# Designing a minibinder against an N-acetyltransferase domain-containing protein

The target is an N-acetyltransferase domain-containing protein from candidate division MSBL1.

Target sequence: MANFDPSYVNEIIEIEEEVFQDPWPGSLLRRIGKRNPKGFKVAISENRILGYAVGRVETKNGTSLGHLMDLAVDMEYRRRGVGSALLKEIGDYFEKKEAEGAWLEMRKGHQKARKFYQQNGYEKFDVKEGYYSDGTNAVIMSKELDI

Starting binder: MSRRRRRRLRRRVRRILRRKDRKYGKFSDEELDEMIDYIVSFGAPDDDITDEELEVLIDLFIRMFF

All structures and outcomes here are computed, and none has been confirmed by experiment.

## Trial 1: L to F at position 60

How does an aromatic ring fare in the binder's third helix?

Prediction: The variant is expected to be a weaker binder. L60 rests against the target's W24 and M69, while F60 yields no reliable model of the complex. The rigid ring may fit this hydrophobic spot poorly.

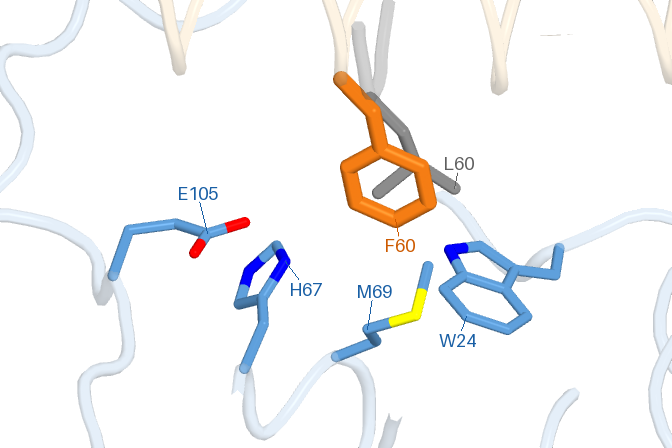
L to F at position 60 beside target W24, H67, M69 and E105, with the old side chain gray, the new one orange and target residues blue. The close-ups each come from a single predicted structure, whose polar contacts are dashed; the text follows the consensus of the predictions, so the two can differ.

## Trial 2: S to E at position 41, E to Y at 52, F to W at 66

What do three larger side chains do?

Prediction: Predicted binding is sharply reduced. In the current lead, S41 hydrogen-bonds to target R56, E52 lies against target P25, and F66 grazes target K128 and Y131. The variant cannot be placed with confidence, and no single swap can be blamed.

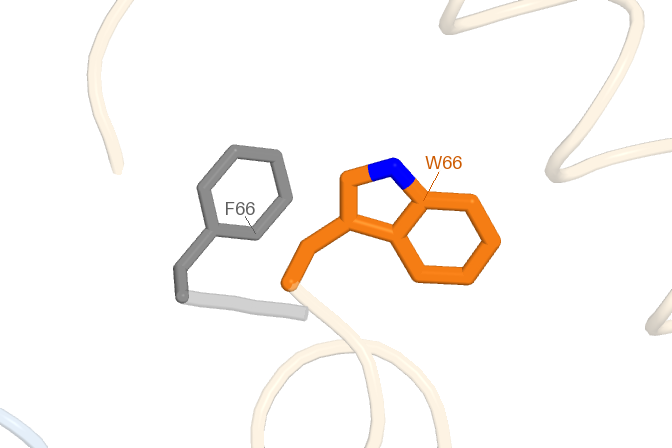
F to W at position 66, overlaid on the earlier pose, with no target residue close enough to draw.

## Trial 3: E to D at position 52

Does the length of this acid matter?

Prediction: Predicted binding is essentially unchanged. The shorter D52 only brushes target P25, while the backbone of binder F66 gains a hydrogen bond to target K128. The swap is not kept.

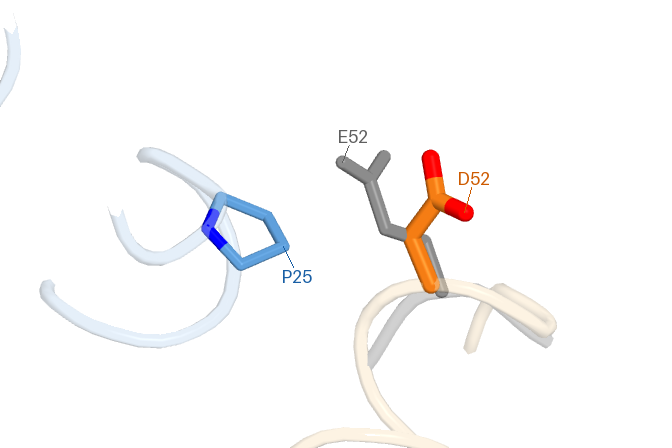
E to D at position 52, beside target P25.

## Trial 4: S to G at position 41, F to E at 42, E to S at 52

What follows from changing the second and third helices together?

Prediction: The calculation disfavors the combination. Binder F42 normally nestles against target I32, R56 and M69. Putting a charge there plausibly costs hydrophobic packing, and G41 lacks a hydroxyl for R56, but the variant's pose is too uncertain to confirm either idea.

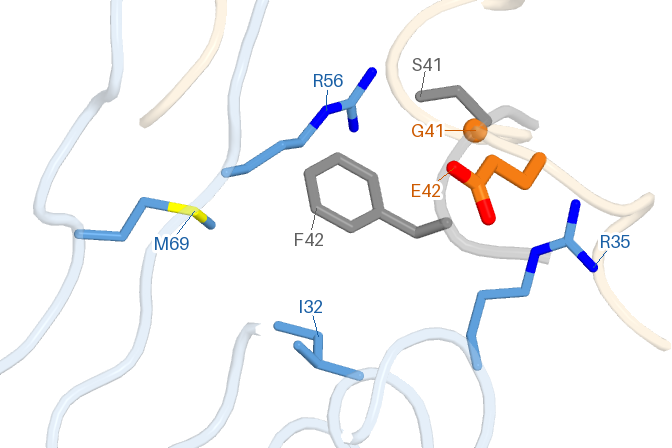
F to E at position 42 and S to G at 41, overlaid on the earlier pose near target I32, R35, R56 and M69.

## Trial 5: D to E at position 47

What does a longer acid do in this binder loop?

Prediction: The variant is expected to bind about as well. Neither residue makes lasting contact with the target, and D47 stays.

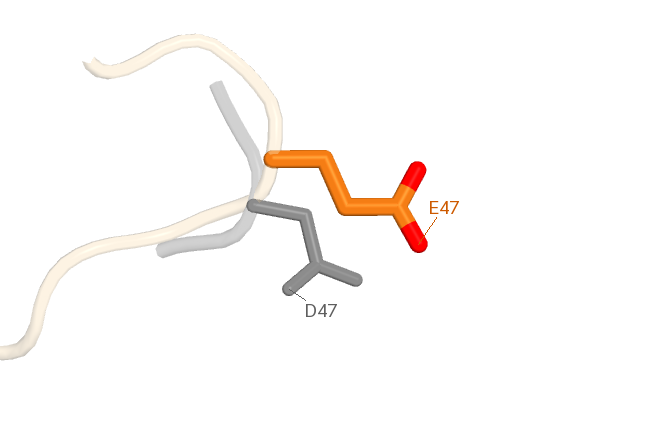
D to E at position 47, with no target residue close enough to draw.

## Trial 6: F to Y at position 65

How does a hydroxyl on this ring affect the design?

Prediction: The calculation has no real preference. F65 leans on target K60 and Y65 hardly reaches it, suggesting that this contact matters little. The current lead stands.

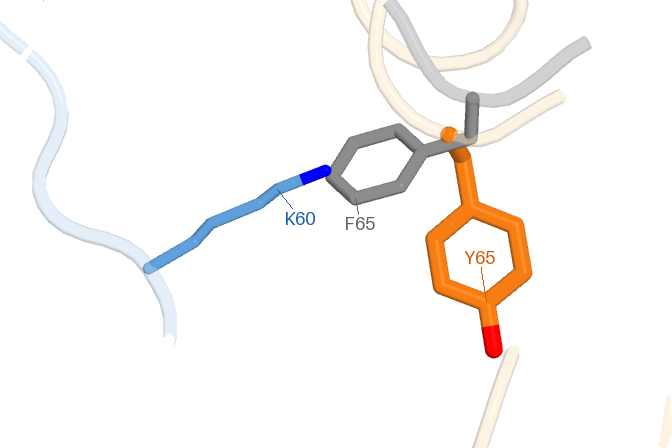
F to Y at position 65, beside target K60.

## Trial 7: S to W at position 41

What happens when a small polar residue becomes a large aromatic one?

Prediction: The design is predicted to bind worse. Tryptophan removes the hydroxyl that bonds to target R56 and may crowd the site, though no dependable pose emerges to show this.

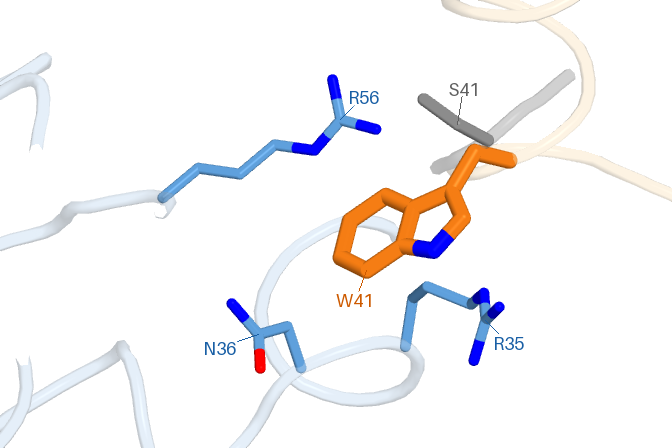
S to W at position 41, near target R35, N36 and R56.

## Trial 8: F to E at position 42, T to Q at 50, E to I at 52

How does an acid at 42 fare with these partners?

Prediction: A much weaker binder is expected. The swaps replace the ring on target I32, R56 and M69, the residue on target P25, and a loop residue without stable contacts. Losing F42 is a plausible cause, but the swaps are not separated and the pose is unresolved.

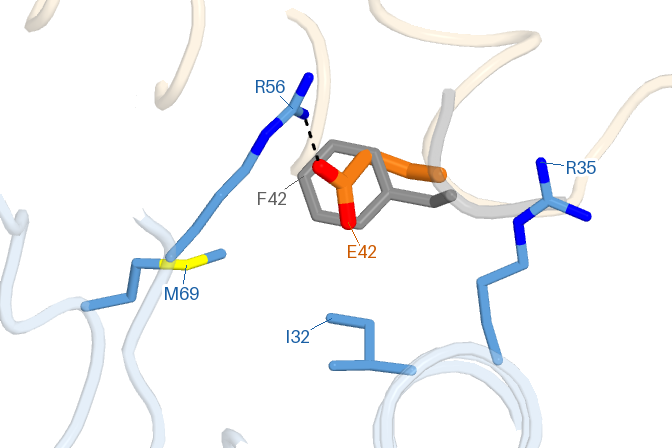
F to E at position 42, near target I32, R35, R56 and M69.

## Trial 9: P to D at position 45, M to Q at 64, F to Y at 65

What comes of more polar residues in the loop and third helix?

Prediction: Predicted binding is greatly improved, and this variant becomes the current lead. D45 gives up proline's faint touch on target R31, Q64 keeps methionine's contact with target W103 but not E58, and Y65 leaves target K60. Meanwhile, the binder's backbone gains hydrogen bonds from G43 and D48 to target R31, and from F66 to target K128.

Removing proline may let the loop settle around R31. The swap at 65 was neutral alone, but credit cannot be assigned within this combination.

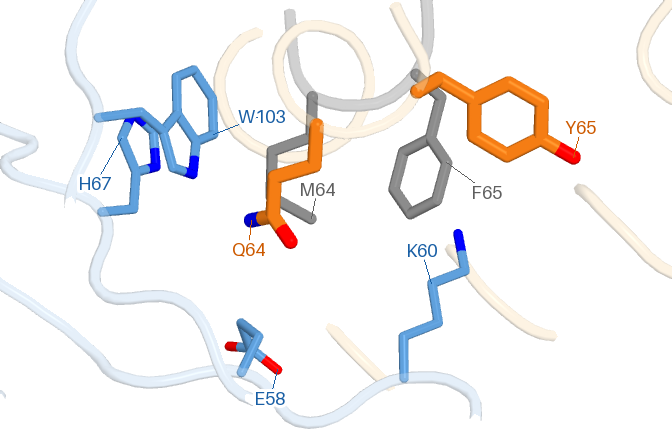
M to Q at position 64 and F to Y at 65, near target E58, K60, H67 and W103.

## Trial 10: R to I at position 63

What happens when a branched hydrocarbon replaces a positive charge?

Prediction: The calculation strongly favors the swap, which joins the current lead. R63 forms a salt bridge with target E105 and a hydrogen bond with Y131. I63 gives these up and packs among target W103, E105, K128, Y131 and I140. Binder K23 and D59 also gain hydrogen bonds to target G130 and Y131, respectively.

Despite its charged residues, this pocket seems to reward compact nonpolar packing more than charge pairing.

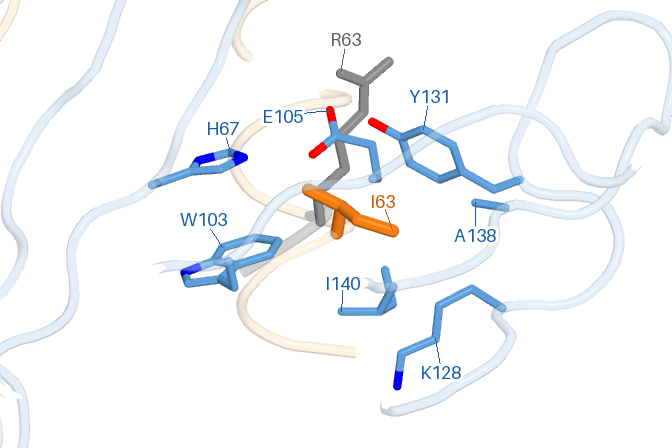
R to I at position 63, among target W103, E105, K128, Y131 and I140.

## Trial 11: K to A at position 26

What does trimming this loop lysine do?

Prediction: Predicted binding holds roughly steady. Neither side chain engages the target consistently, and K26 remains.

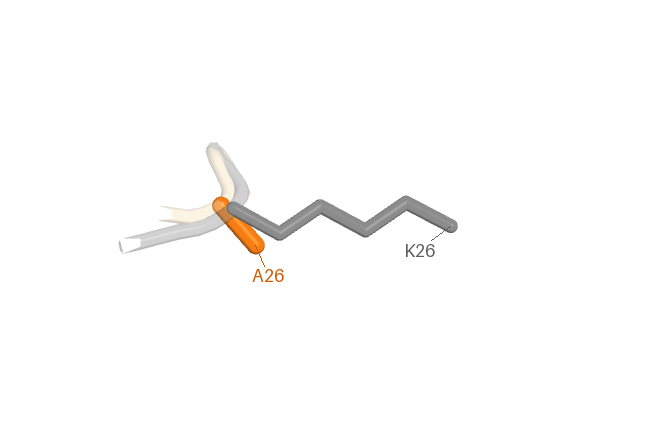
K to A at position 26, with no target residue close enough to draw.

## Trial 12: E to Q at position 31, D to N at 33, D to E at 46

Does neutralizing two binder acids and lengthening another matter?

Prediction: Little change in binding is expected. These positions lack persistent target contacts before and after, so the swaps are left behind.

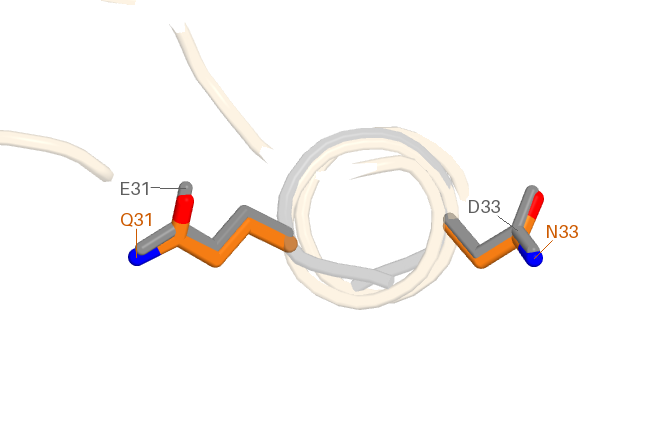
E to Q at position 31 and D to N at 33, with no target residue close enough to draw.

## Trial 13: F to D at position 42, E to D at 53, I to H at 63

How do swaps at three contact sites combine?

Prediction: The variant is predicted to bind far worse. Polar residues replace the hydrophobic F42 and I63, and the acid that pairs with target R31 is shortened. Each could contribute, but there is no trustworthy pose to inspect.

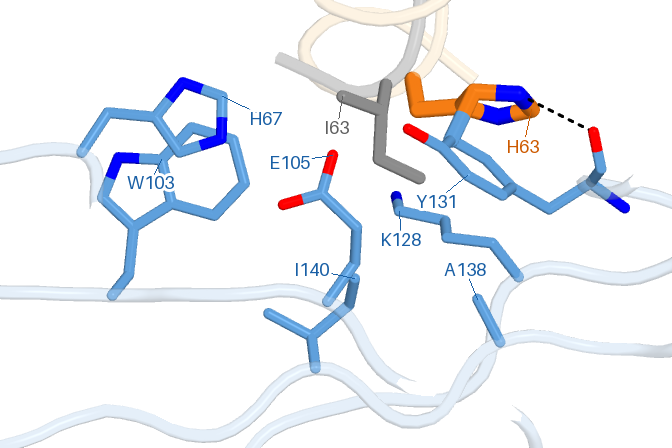
I to H at position 63, among target W103, E105, K128, Y131 and I140.

## Trial 14: D to E at position 47

How does this swap behave in the current lead?

Prediction: Predicted binding is again about the same. Neither acid holds on to the target, and D47 is retained.

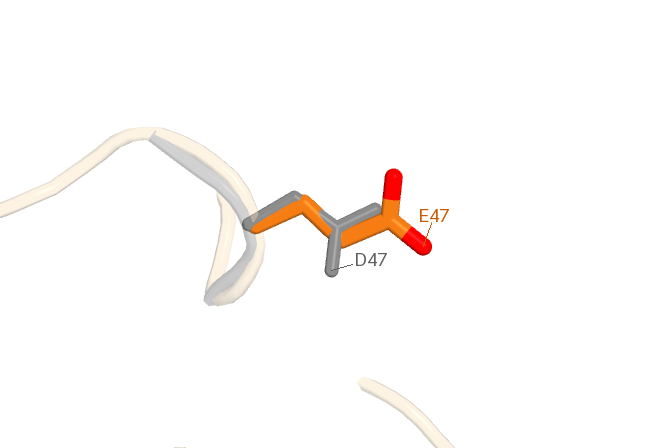
D to E at position 47, with no target residue close enough to draw.

## Trial 15: L to I at position 57, L to T at 60, I to V at 63

What do these beta-branched replacements do along the third helix?

Prediction: Predicted binding is reduced. I57 still meets target L28, but T60 trades target W24 for M69, and V63 no longer reaches target K128 and I140. The smaller side chains probably fill the surface less fully, though their effects are not separated.

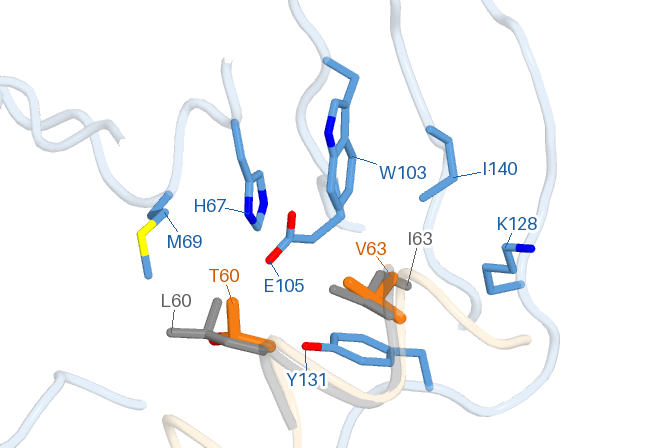
I to V at position 63 and L to T at 60, near target M69, W103, E105, K128, Y131 and I140.

## Trial 16: E to P at position 52, L to K at 57, F to M at 66

What follows from altering the third helix and the binder's tail?

Prediction: The combination is heavily disfavored by the calculation. P52 and K57 scarcely meet target P25 and L28, and M66 loses the backbone bond to target K128. Binder G43 and I49 also release target R31. Proline may distort the helix, and lysine is a poor partner for leucine.

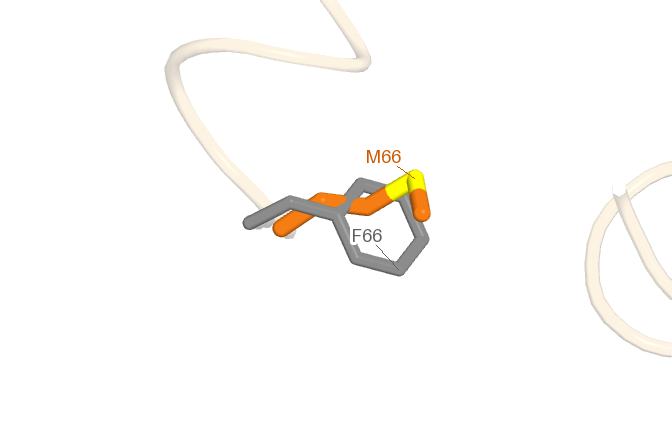
F to M at position 66, with no target residue close enough to draw.

## Trial 17: F to M at position 42, G to M at 43, I to F at 63

How does this different set of hydrophobic residues fare?

Prediction: The result is expected to be a far weaker binder. M42 keeps target R56 but loses I32 and M69, M43 drops the backbone bond to target R31, and F63 touches the same residues as I63. Binder K23 and S41 lose their hydrogen bonds.

New links from binder Y38 to target E58, and from binder D46 to target R31 and R35, apparently cannot compensate.

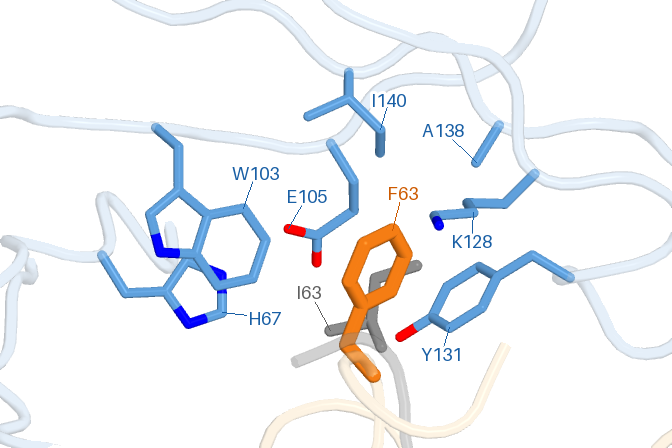
I to F at position 63, among target W103, E105, K128, Y131 and I140.

## Trial 18: E to D at position 53

What does shortening this acid do on its own?

Prediction: The design is predicted to bind worse. D53 keeps the contacts with target S27 and L28 but loses the salt bridge to R31, and binder E52 slips off target P25. Glutamate's extra reach appears to matter.

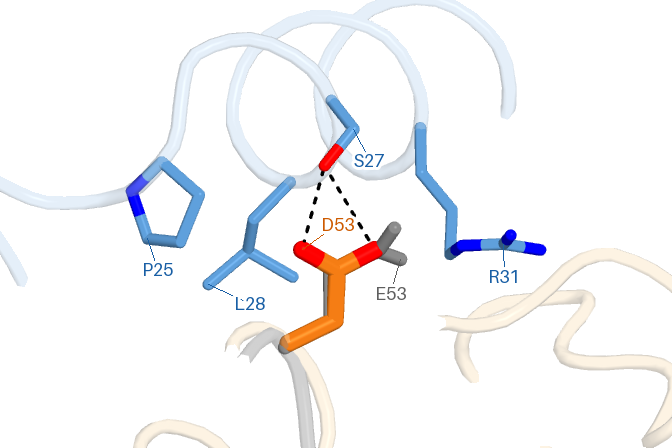
E to D at position 53, near target P25, S27, L28 and R31.

## The overall best design

The design from trial 10 ranks highest and is predicted to bind far better than the start, with a confidently modelled interface. It carries P to D at position 45, R to I at 63, M to Q at 64 and F to Y at 65.

Final binder: MSRRRRRRLRRRVRRILRRKDRKYGKFSDEELDEMIDYIVSFGADDDDITDEELEVLIDLFIIQYF

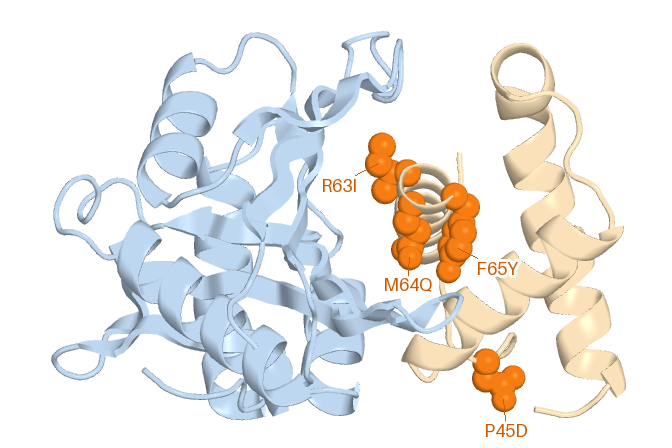
The final complex, with the target pale blue, the binder pale orange and side chains that differ from the start as orange spheres.

## What this target wants from a binder

The predictions favor a compact hydrophobic residue at binder position 63, with isoleucine nestled among target W103, Y131 and I140. They favor leucine at 60 against target W24, small polar serine at 41 by target R56, and glutamate at 53, long enough to reach target R31.

The best model also packs binder V56 and L57 on target L28, and F42 on target I32 and M69. Binder G43 and D48 hold target R31, while K23, D59 and F66 engage the target's 128 to 131 stretch. These roles were not tested singly.

The calculations argue against large rings at binder positions 41 and 60 and a shorter acid at 53. On evidence from combined swaps only, they also discourage acids at 42, proline at 52 and lysine at 57. The swaps tried at 26, 31, 33, 46 and 47 make little predicted difference.